Designing a nanobody against a YkoF-domain protein

An arginine on a helix, flanked by a proline and a glutamate, marks this site on the thiamin/hydroxymethyl pyrimidine-binding YkoF putative domain-containing protein from unclassified Betaproteobacteria.

Target sequence, possibly a single domain: MSTISVQVSLYPLRQPHVGPTISRMLEVFRARGLEVRPGTMSTVITGDADSVLDGLKNSFKSAAALGDVVMVATISNCCPGVGAGPGGAQDVRS

Starting nanobody: EVQLQESGGGLVQAGGSLRLSCAASGRTSSINSMGWFRQAPGKEREFVAEIFFSSGSAYYADSVKGRFTISRDNAKNTVYLQMNSLKPEDTAVYYCAAISLSYDYTEYWGQGTQVTVSS

The predicted pose of the binder on its target:
Amino acid sequence: MSTISVQVSLYPLRQPHVGPTISRMLEVFRARGLEVRPGTMSTVITGDADSVLDGLKNSFKSAAALGDVVMVATISNCCPGVGAGPGGAQDVRS
Amino acid sequence: EVQLQESGGGLVQAGGSLRLSCAASGRTSSINSMGWFRQAPGKEREFVAEIFFSSGSAYYADSVKGRFTISRDNAKNTVYLQMNSLKPEDTAVYYCAAISLSYDYTEYWGQGTQVTVSS
């Protein structure tokens, strides 16, 4: 029942085809009906804690199937909605 | 419980064209994307192309951009790979893959179809 916000960055390593890796991650969250705010350096996901965390798990699995990846996630229950964004210019929208 | 059947492979001369098809059957409503991978003898399987069903967005490996086009026929649960300007290095077994992202991540694979490009 709790709502959380997650700022997630996905870094495909040495992959010649990074577009499908990132698109798979975004599709996982959208398929769960979560609020998704893509940015330049990161994506902010907001929604039910169980759904968001399940989405992180499956986003990593789907991205890792295409090659080596690093996922960095910051998870908070204190400030749902805006406040997190892409690195650099993306935070100016909050 | 998704089955994939590839077709359309064969022998073609360099510069020629082929169109691969992949028909999905079973619980196809769970599929979020379909795509193609290929594997040449002694090499690792590599990504070729993928199309996402919700957005219609298509992605390609750099080695095939401008030569290959992936497309989808929703009425038949079928995706196609139009391969133009074929080169000998495109010779491989081409595998269709379908990806479910709405539940636990799941991959479905076809048995593969051989494409051979002669010089």
């Amino acid at each position: 029942m709790s709502t959380i916000s997650v700022q997630v960055s996905l870094y495909p390593l040495r992959q010649p085809h990074v577009g499908p890796t990132i698109s798979r991650m975004l599709e996982v969250f959208r398929a769960r009906g979560l609020e998704v705010r893509p940015g330049t350096m990161s994506t902010v996901i907001t929604g039910d804690a169980d759904s968001v965390l399940d989405g992180l798990k499956n986003s990593f699995k789907s991205a890792a199937a295409l090659g080596d990846v690093v996922m960095v996630a910051t998870i908070s229950n204190c400030c749902p909605g805006v406040g997190a964004g892409p690195g650099g210019a993306q935070d100016v929208r909050s | 419980e998704v089955q994939l059947q590839e077709s359309g492979g064969g022998l073609v001369q360099a510069g020629g064209s082929l169109r691969l098809s992949c028909a999905a059957s079973g619980r196809t409503s769970s599929i979020n994307s379909m795509g193609w991978f290929r594997q040449a003898p002694g090499k690792e399987r590599e990504f070729v192309a993928e199309i996402f069903f919700s957005s219609g967005s298509a992605y390609y490996a750099d080695s095939v951009k401008g030569r290959f086009t992936i497309s989808r026929d929703n009425a038949k649960n079928t995706v196609y790979l139009q391969m133009n300007s074929l080169k000998p290095e495109d010779t491989a077994v081409y595998y269709c893959a379908a990806i479910s992202l709405s539940y636990d991540y799941t991959e479905y694979w076809g048995q593969g179809t051989q494409v051979t490009v002669s010089s």

All structures and binding effects here are calculated, and only experiments could confirm them. Residues are numbered sequentially along each chain, without an antibody scheme.

At the start, that arginine, target R24, forms a salt bridge with binder E50 in CDR2 and a hydrogen bond with binder Y105 in CDR3. Binder F52, I99 and L101 pack around it. Each design is made from and compared with the template, the best sequence so far.

What does N32D do in the binder's CDR1?

Prediction: Affinity is expected to fall. Binder N32 only grazes target E27 and A31, and the variant cannot be placed reliably. A new negative charge beside E27 may be repelled.

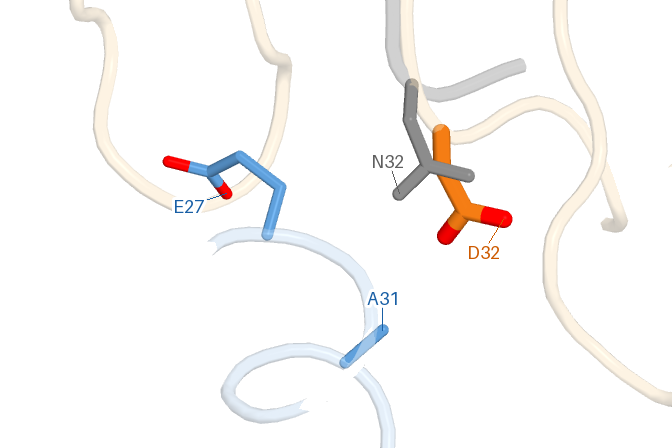
N32D beside target E27 and A31, with the old side chain gray, the new one orange and target residues blue. The close-ups each come from a single predicted structure, whose polar contacts are dashed; the text goes by what most predictions agree on, which may be fewer bonds.

How does the binder fare with F52S/Y105F/E107D?

Prediction: It is far less likely to bind, by the model. In the template, F52 lies against target S23, R24 and E27, while Y105 hydrogen-bonds to target R24 and rests on K61, S62 and A65. Binder E107 just reaches A65. No dependable structure emerges. Losing the F52 ring or the Y105 hydroxyl could cost contact with R24, but the effects cannot be separated.

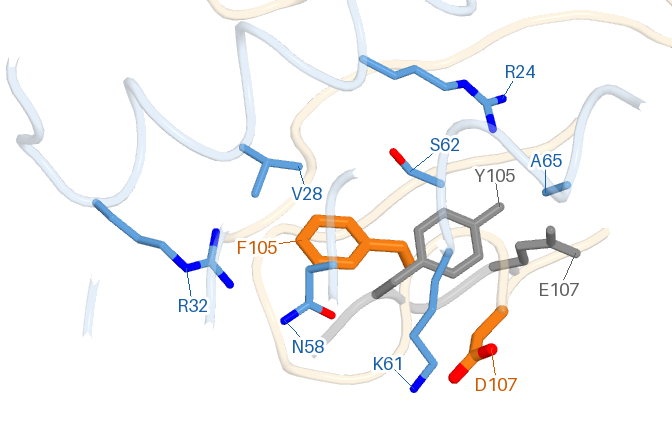
Y105F/E107D laid onto the template's pose, with target R24, R32, N58, K61 and A65.

What follows from Y59F/Y103G in the binder?

Prediction: The calculation favors this design, which becomes the template. Binder F59 keeps the packing against target G19, P20 and S23 while giving up the hydrogen bond to S23. Binder position 103 bonds to target R32 through its backbone, which glycine does too. Both the hydroxyl at 59 and the ring at 103 seem dispensable, though the contacts do not explain the gain.

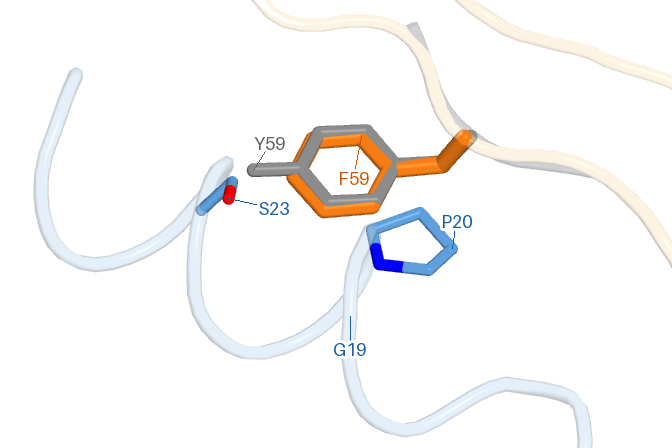
Y59F against target G19, P20 and S23.

What if the binder's CDR3 takes S102R/G103I?

Prediction: The pair is expected to hurt. Binder S102 brushes target A31 and R32, whereas R102 brushes only R32. Binder I103 keeps the backbone bond to R32, but nearby L101 loses its packing against target R24. Repulsion between arginines or a less flexible loop could be responsible.

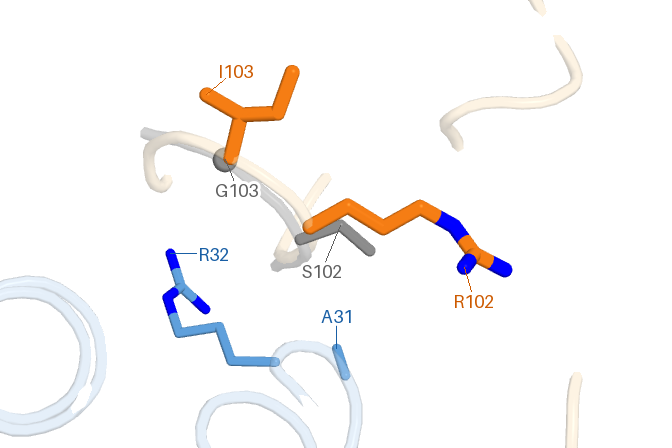
S102R/G103I near target A31 and R32.

How does an aromatic replacement, L101F, affect the binder?

Prediction: Computed affinity falls. The leucine sits against target R24, E27 and V28. The ring trades R24 for A31 and keeps the backbone bond to target R32. Binder E50 and Y105 gain packing with target R24 and N58 respectively, which apparently does not offset a poorer fit at 101.

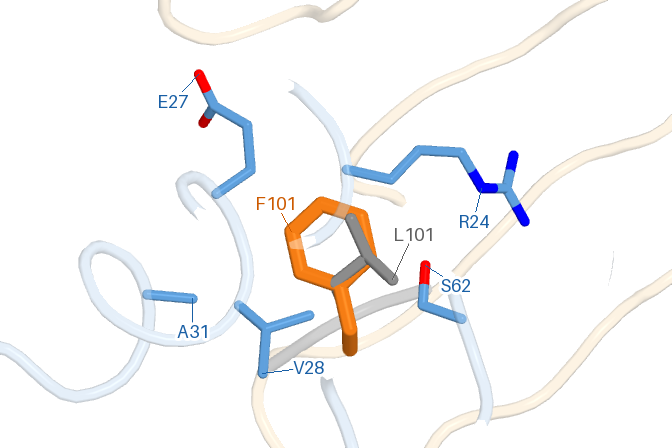
L101F among target R24, E27, V28, A31 and S62.

What happens to the binder with E50D/D104Q?

Prediction: The calculation strongly disfavors it. Template E50 forms the salt bridge with target R24, and D104 pairs with target K57 while lying near the like-charged D54. The variant's placement is uncertain. Aspartate may be too short to reach R24, and neutral glutamine gives up the attraction to K57 along with any repulsion from D54.

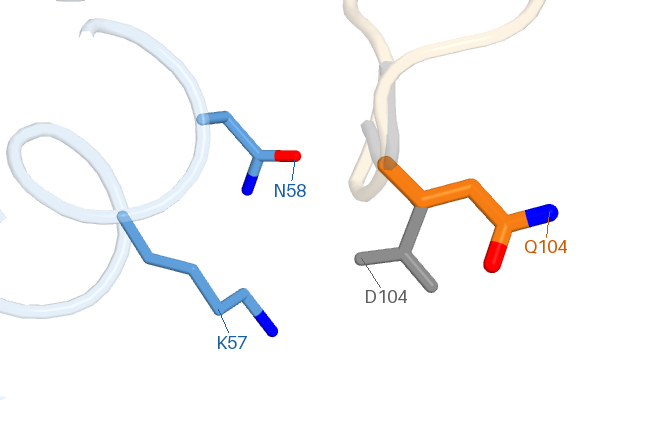
D104Q laid onto the template's pose, with target K57 and N58.

What does a charged replacement, L101K, do to the binder?

Prediction: Modelled affinity falls sharply. Binder L101 covers target V28 and lies along R24 and E27, and with lysine no trustworthy arrangement is found. Although E27 offers an opposite charge, the lysine would probably be partly buried near target R24 and R32.

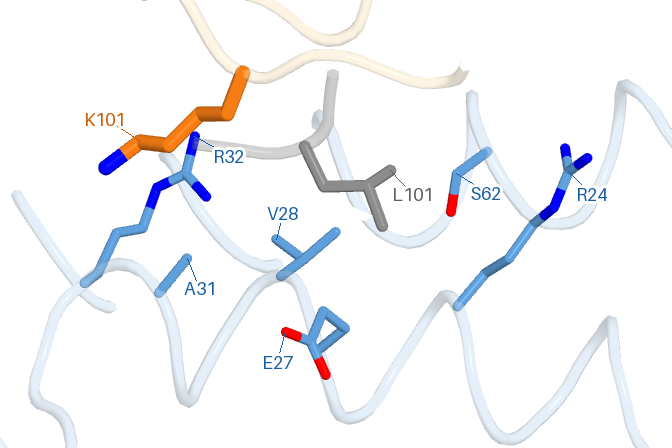
L101K laid onto the template's pose, with target R24, E27, V28 and R32.

And if the binder carries F59Y/L101K/G103K?

Prediction: The model makes binding much less likely. The template's F59 packing around target P20, L101 packing around target V28 and G103 bond to target R32 cannot be followed into a reliable new structure. L101K is already strongly disfavored alone and may suffice to explain this.

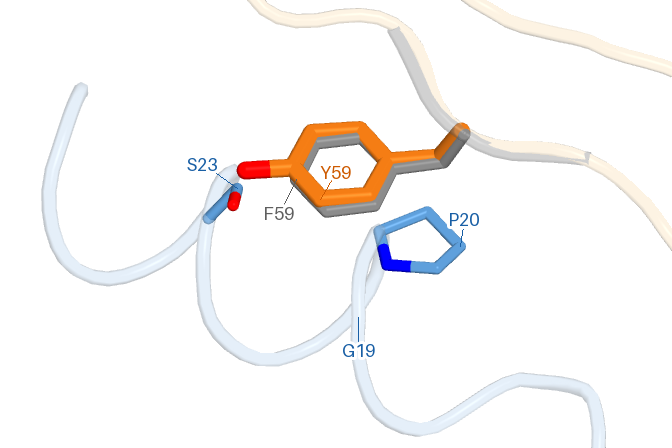
F59Y laid onto the template's pose, with target G19, P20 and S23.

How does the binder respond to N32A/F59Y/E107Q?

Prediction: These replacements are expected to hurt greatly. In this template, N32 leans on target E27, F59 covers target G19, P20 and S23, and E107 skims target A65. The new contacts are uncertain. Tyrosine at 59 fits in the starting design, so the other replacements or the combination may matter more.

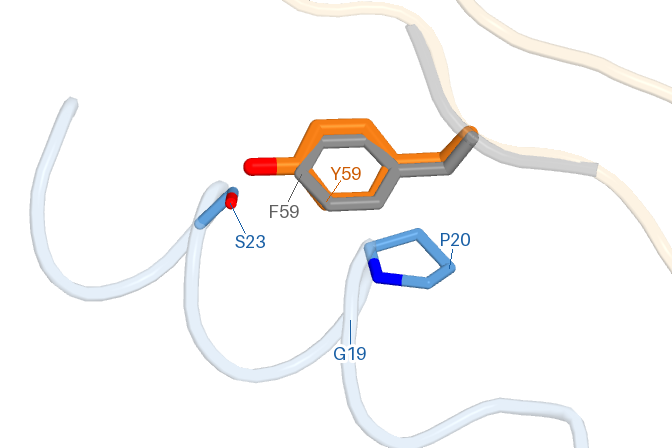
F59Y overlaid on the template's pose beside target G19, P20 and S23.

What comes of F59R alone in the binder?

Prediction: Calculated affinity falls steeply. The binder's F59 ring lies over target G19, P20 and S23, and the variant has no well-defined binding mode. That shallow surface at the start of a helix probably suits a flat ring better than a flexible cation, especially with target R24 nearby.

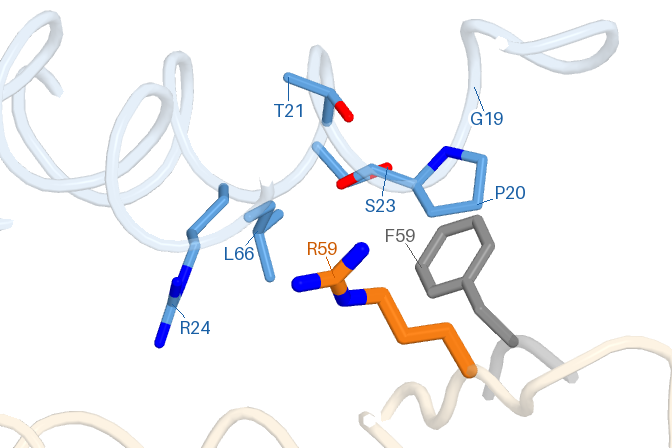
F59R with target G19, P20, T21, S23, R24 and L66.

What is the effect of N32D/F52W on the binder?

Prediction: The design is disfavored by the calculation. Binder D32 loses touch with target E27, and W52 keeps target R24 and E27 but loses S23. Binder F59 leaves target G19 and P20 and meets E27, while the hydrogen bond to E27 passes from binder S54 to S55. The larger ring may displace CDR2, but N32D is also disfavored alone.

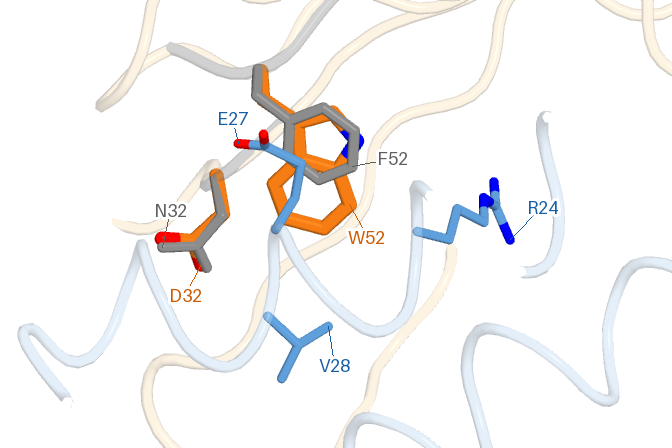
N32D/F52W with target R24, E27 and V28, the template laid onto the new pose.

How does a smaller side chain, L101T, serve the binder?

Prediction: It is less likely to bind, by the model. Threonine retains target V28 and the backbone bond to R32, but loses leucine's packing against R24 and E27. It seems too short to span this patch.

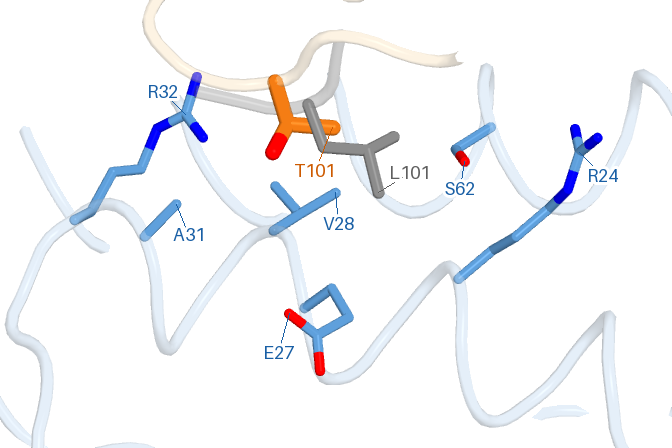
L101T among target R24, E27, V28 and R32.

What about S102D in the binder's CDR3?

Prediction: This replacement is expected to hurt badly. Binder S102 makes only glancing contact with target A31 and R32, and the variant cannot be positioned with confidence. An acid near arginine might look attractive, so the contacts leave this result unexplained.

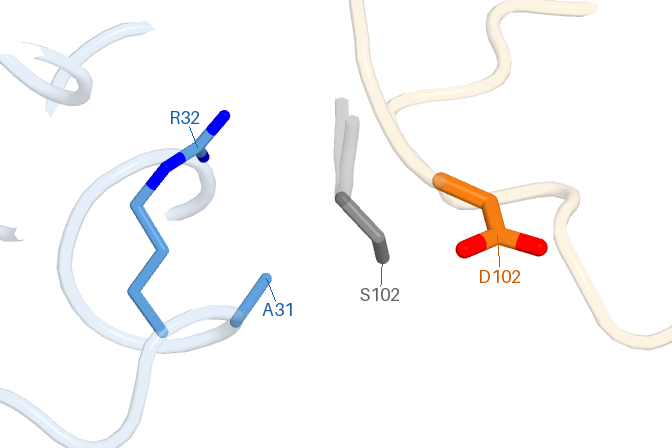
S102D laid onto the template's pose, with target A31 and R32.

Where does F52Y/G103Q leave the binder?

Prediction: Computed affinity falls a long way. Template F52 packs along the target helix at S23 and R24, and G103 bonds to target R32. No reliable complex is obtained. A hydroxyl may be hard to accommodate at 52, or glutamine may restrict the loop at 103.

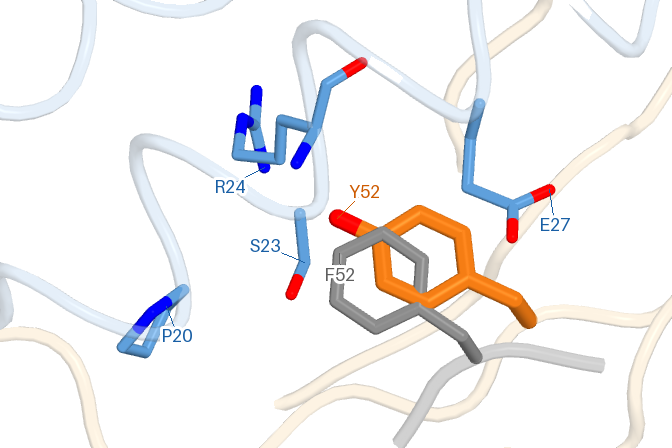
F52Y beside target P20, S23, R24 and E27.

What does S100R bring to the binder?

Prediction: Modelled affinity rises, and S100R joins Y59F/Y103G in the template. Neither serine nor arginine here holds a lasting contact with the target. An effect on loop shape or overall charge is possible, but the contacts give no explanation.

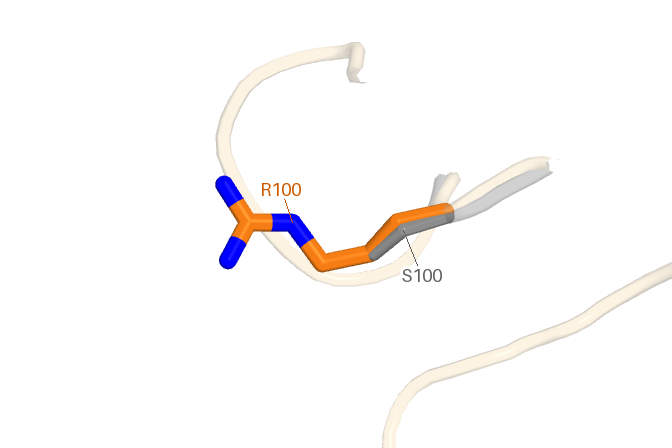
S100R, with no target residue close enough to be drawn.

How does S102G/G103V/E107D play out in the binder?

Prediction: The design is heavily disfavored by the calculation. Template S102 lightly touches target A31 and R32, G103 bonds to R32, and E107 grazes target A65. The variant's contacts cannot be assigned. Branched valine may resist a backbone shape that glycine allows, though no design tests it alone.

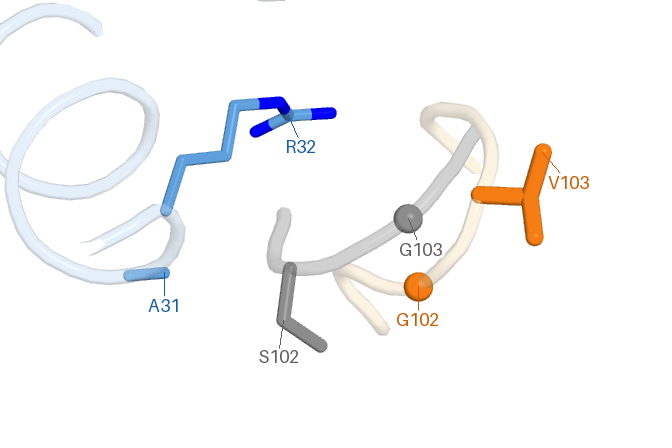
S102G/G103V laid onto the template's pose, with target A31 and R32.

What results from S33G/F52L/F53G in the binder?

Prediction: The set is expected to help, and it enters the template. Binder F52, which by now contacts target P20, S23 and R24, gives way to a leucine against S23, R24 and E27. Binder positions 33 and 53 have no persistent target contact before or after. Leucine preserves nonpolar packing and the glycines may let the loops settle, but the credit belongs to the set.

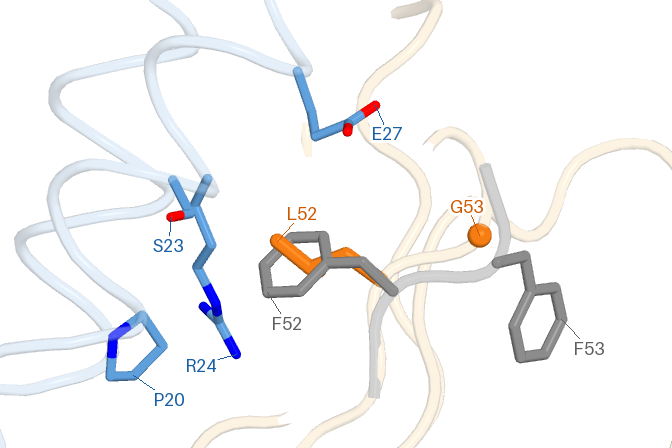
F52L/F53G with target P20, S23, R24 and E27.

What does E50W do to the binder?

Prediction: Binding becomes far less likely, by the model. Binder E50 pairs with target R24, and the variant finds no dependable placement. Tryptophan cannot form that salt bridge, and its bulk may also crowd the arginine.

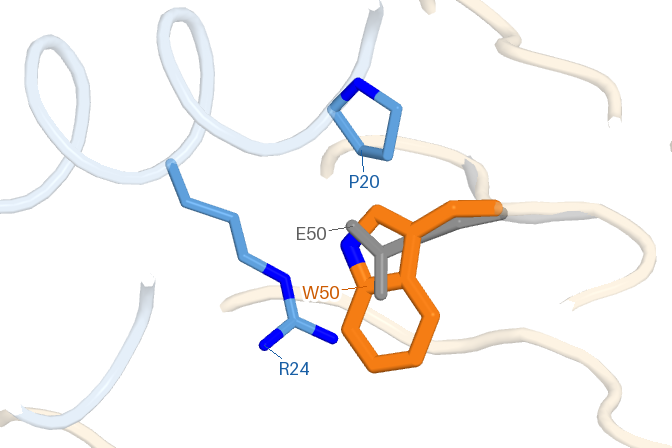
E50W laid onto the template's pose, with target P20 and R24.

The best design overall carries S33G/F52L/F53G/Y59F/S100R/Y103G: EVQLQESGGGLVQAGGSLRLSCAASGRTSSINGMGWFRQAPGKEREFVAEILGSSGSAFYADSVKGRFTISRDNAKNTVYLQMNSLKPEDTAVYYCAAIRLSGDYTEYWGQGTQVTVSS

It is predicted to be far more likely to bind than the starting nanobody, with moderate confidence in its modelled interface.

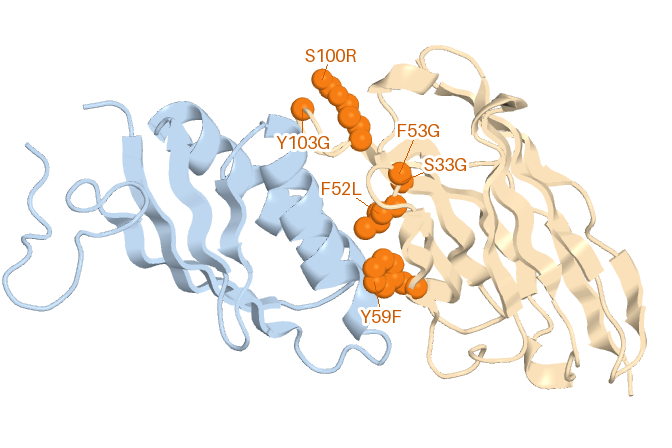
The final complex, with the target pale blue, the binder pale orange and side chains that differ from the start as orange spheres.

What does this target want from a binder?

The predictions favor surrounding target R24 with a glutamate at binder position 50, a hydrogen-bonding tyrosine at 105 and nonpolar side chains at 52 and 99. They favor a phenyl ring at 59 over target G19, P20 and S23, and leucine at 101 against target E27 and V28. The binder backbone at 101 and 103 holds target R32, with glycine a suitable choice at 103. Binder framework residues complete the interface, F37 on target L66 and F47 on target H17 and P20, though these and I99 are never varied. Arginine at binder position 100 is favored without a steady contact.

The calculations argue against tryptophan at binder position 50, positive charge at 59 or 101, phenylalanine or threonine at 101, and aspartate at 32 or 102. Even on this highly charged surface, they favor keeping the salt bridge to target R24 and fitting nonpolar side chains of suitable size around it.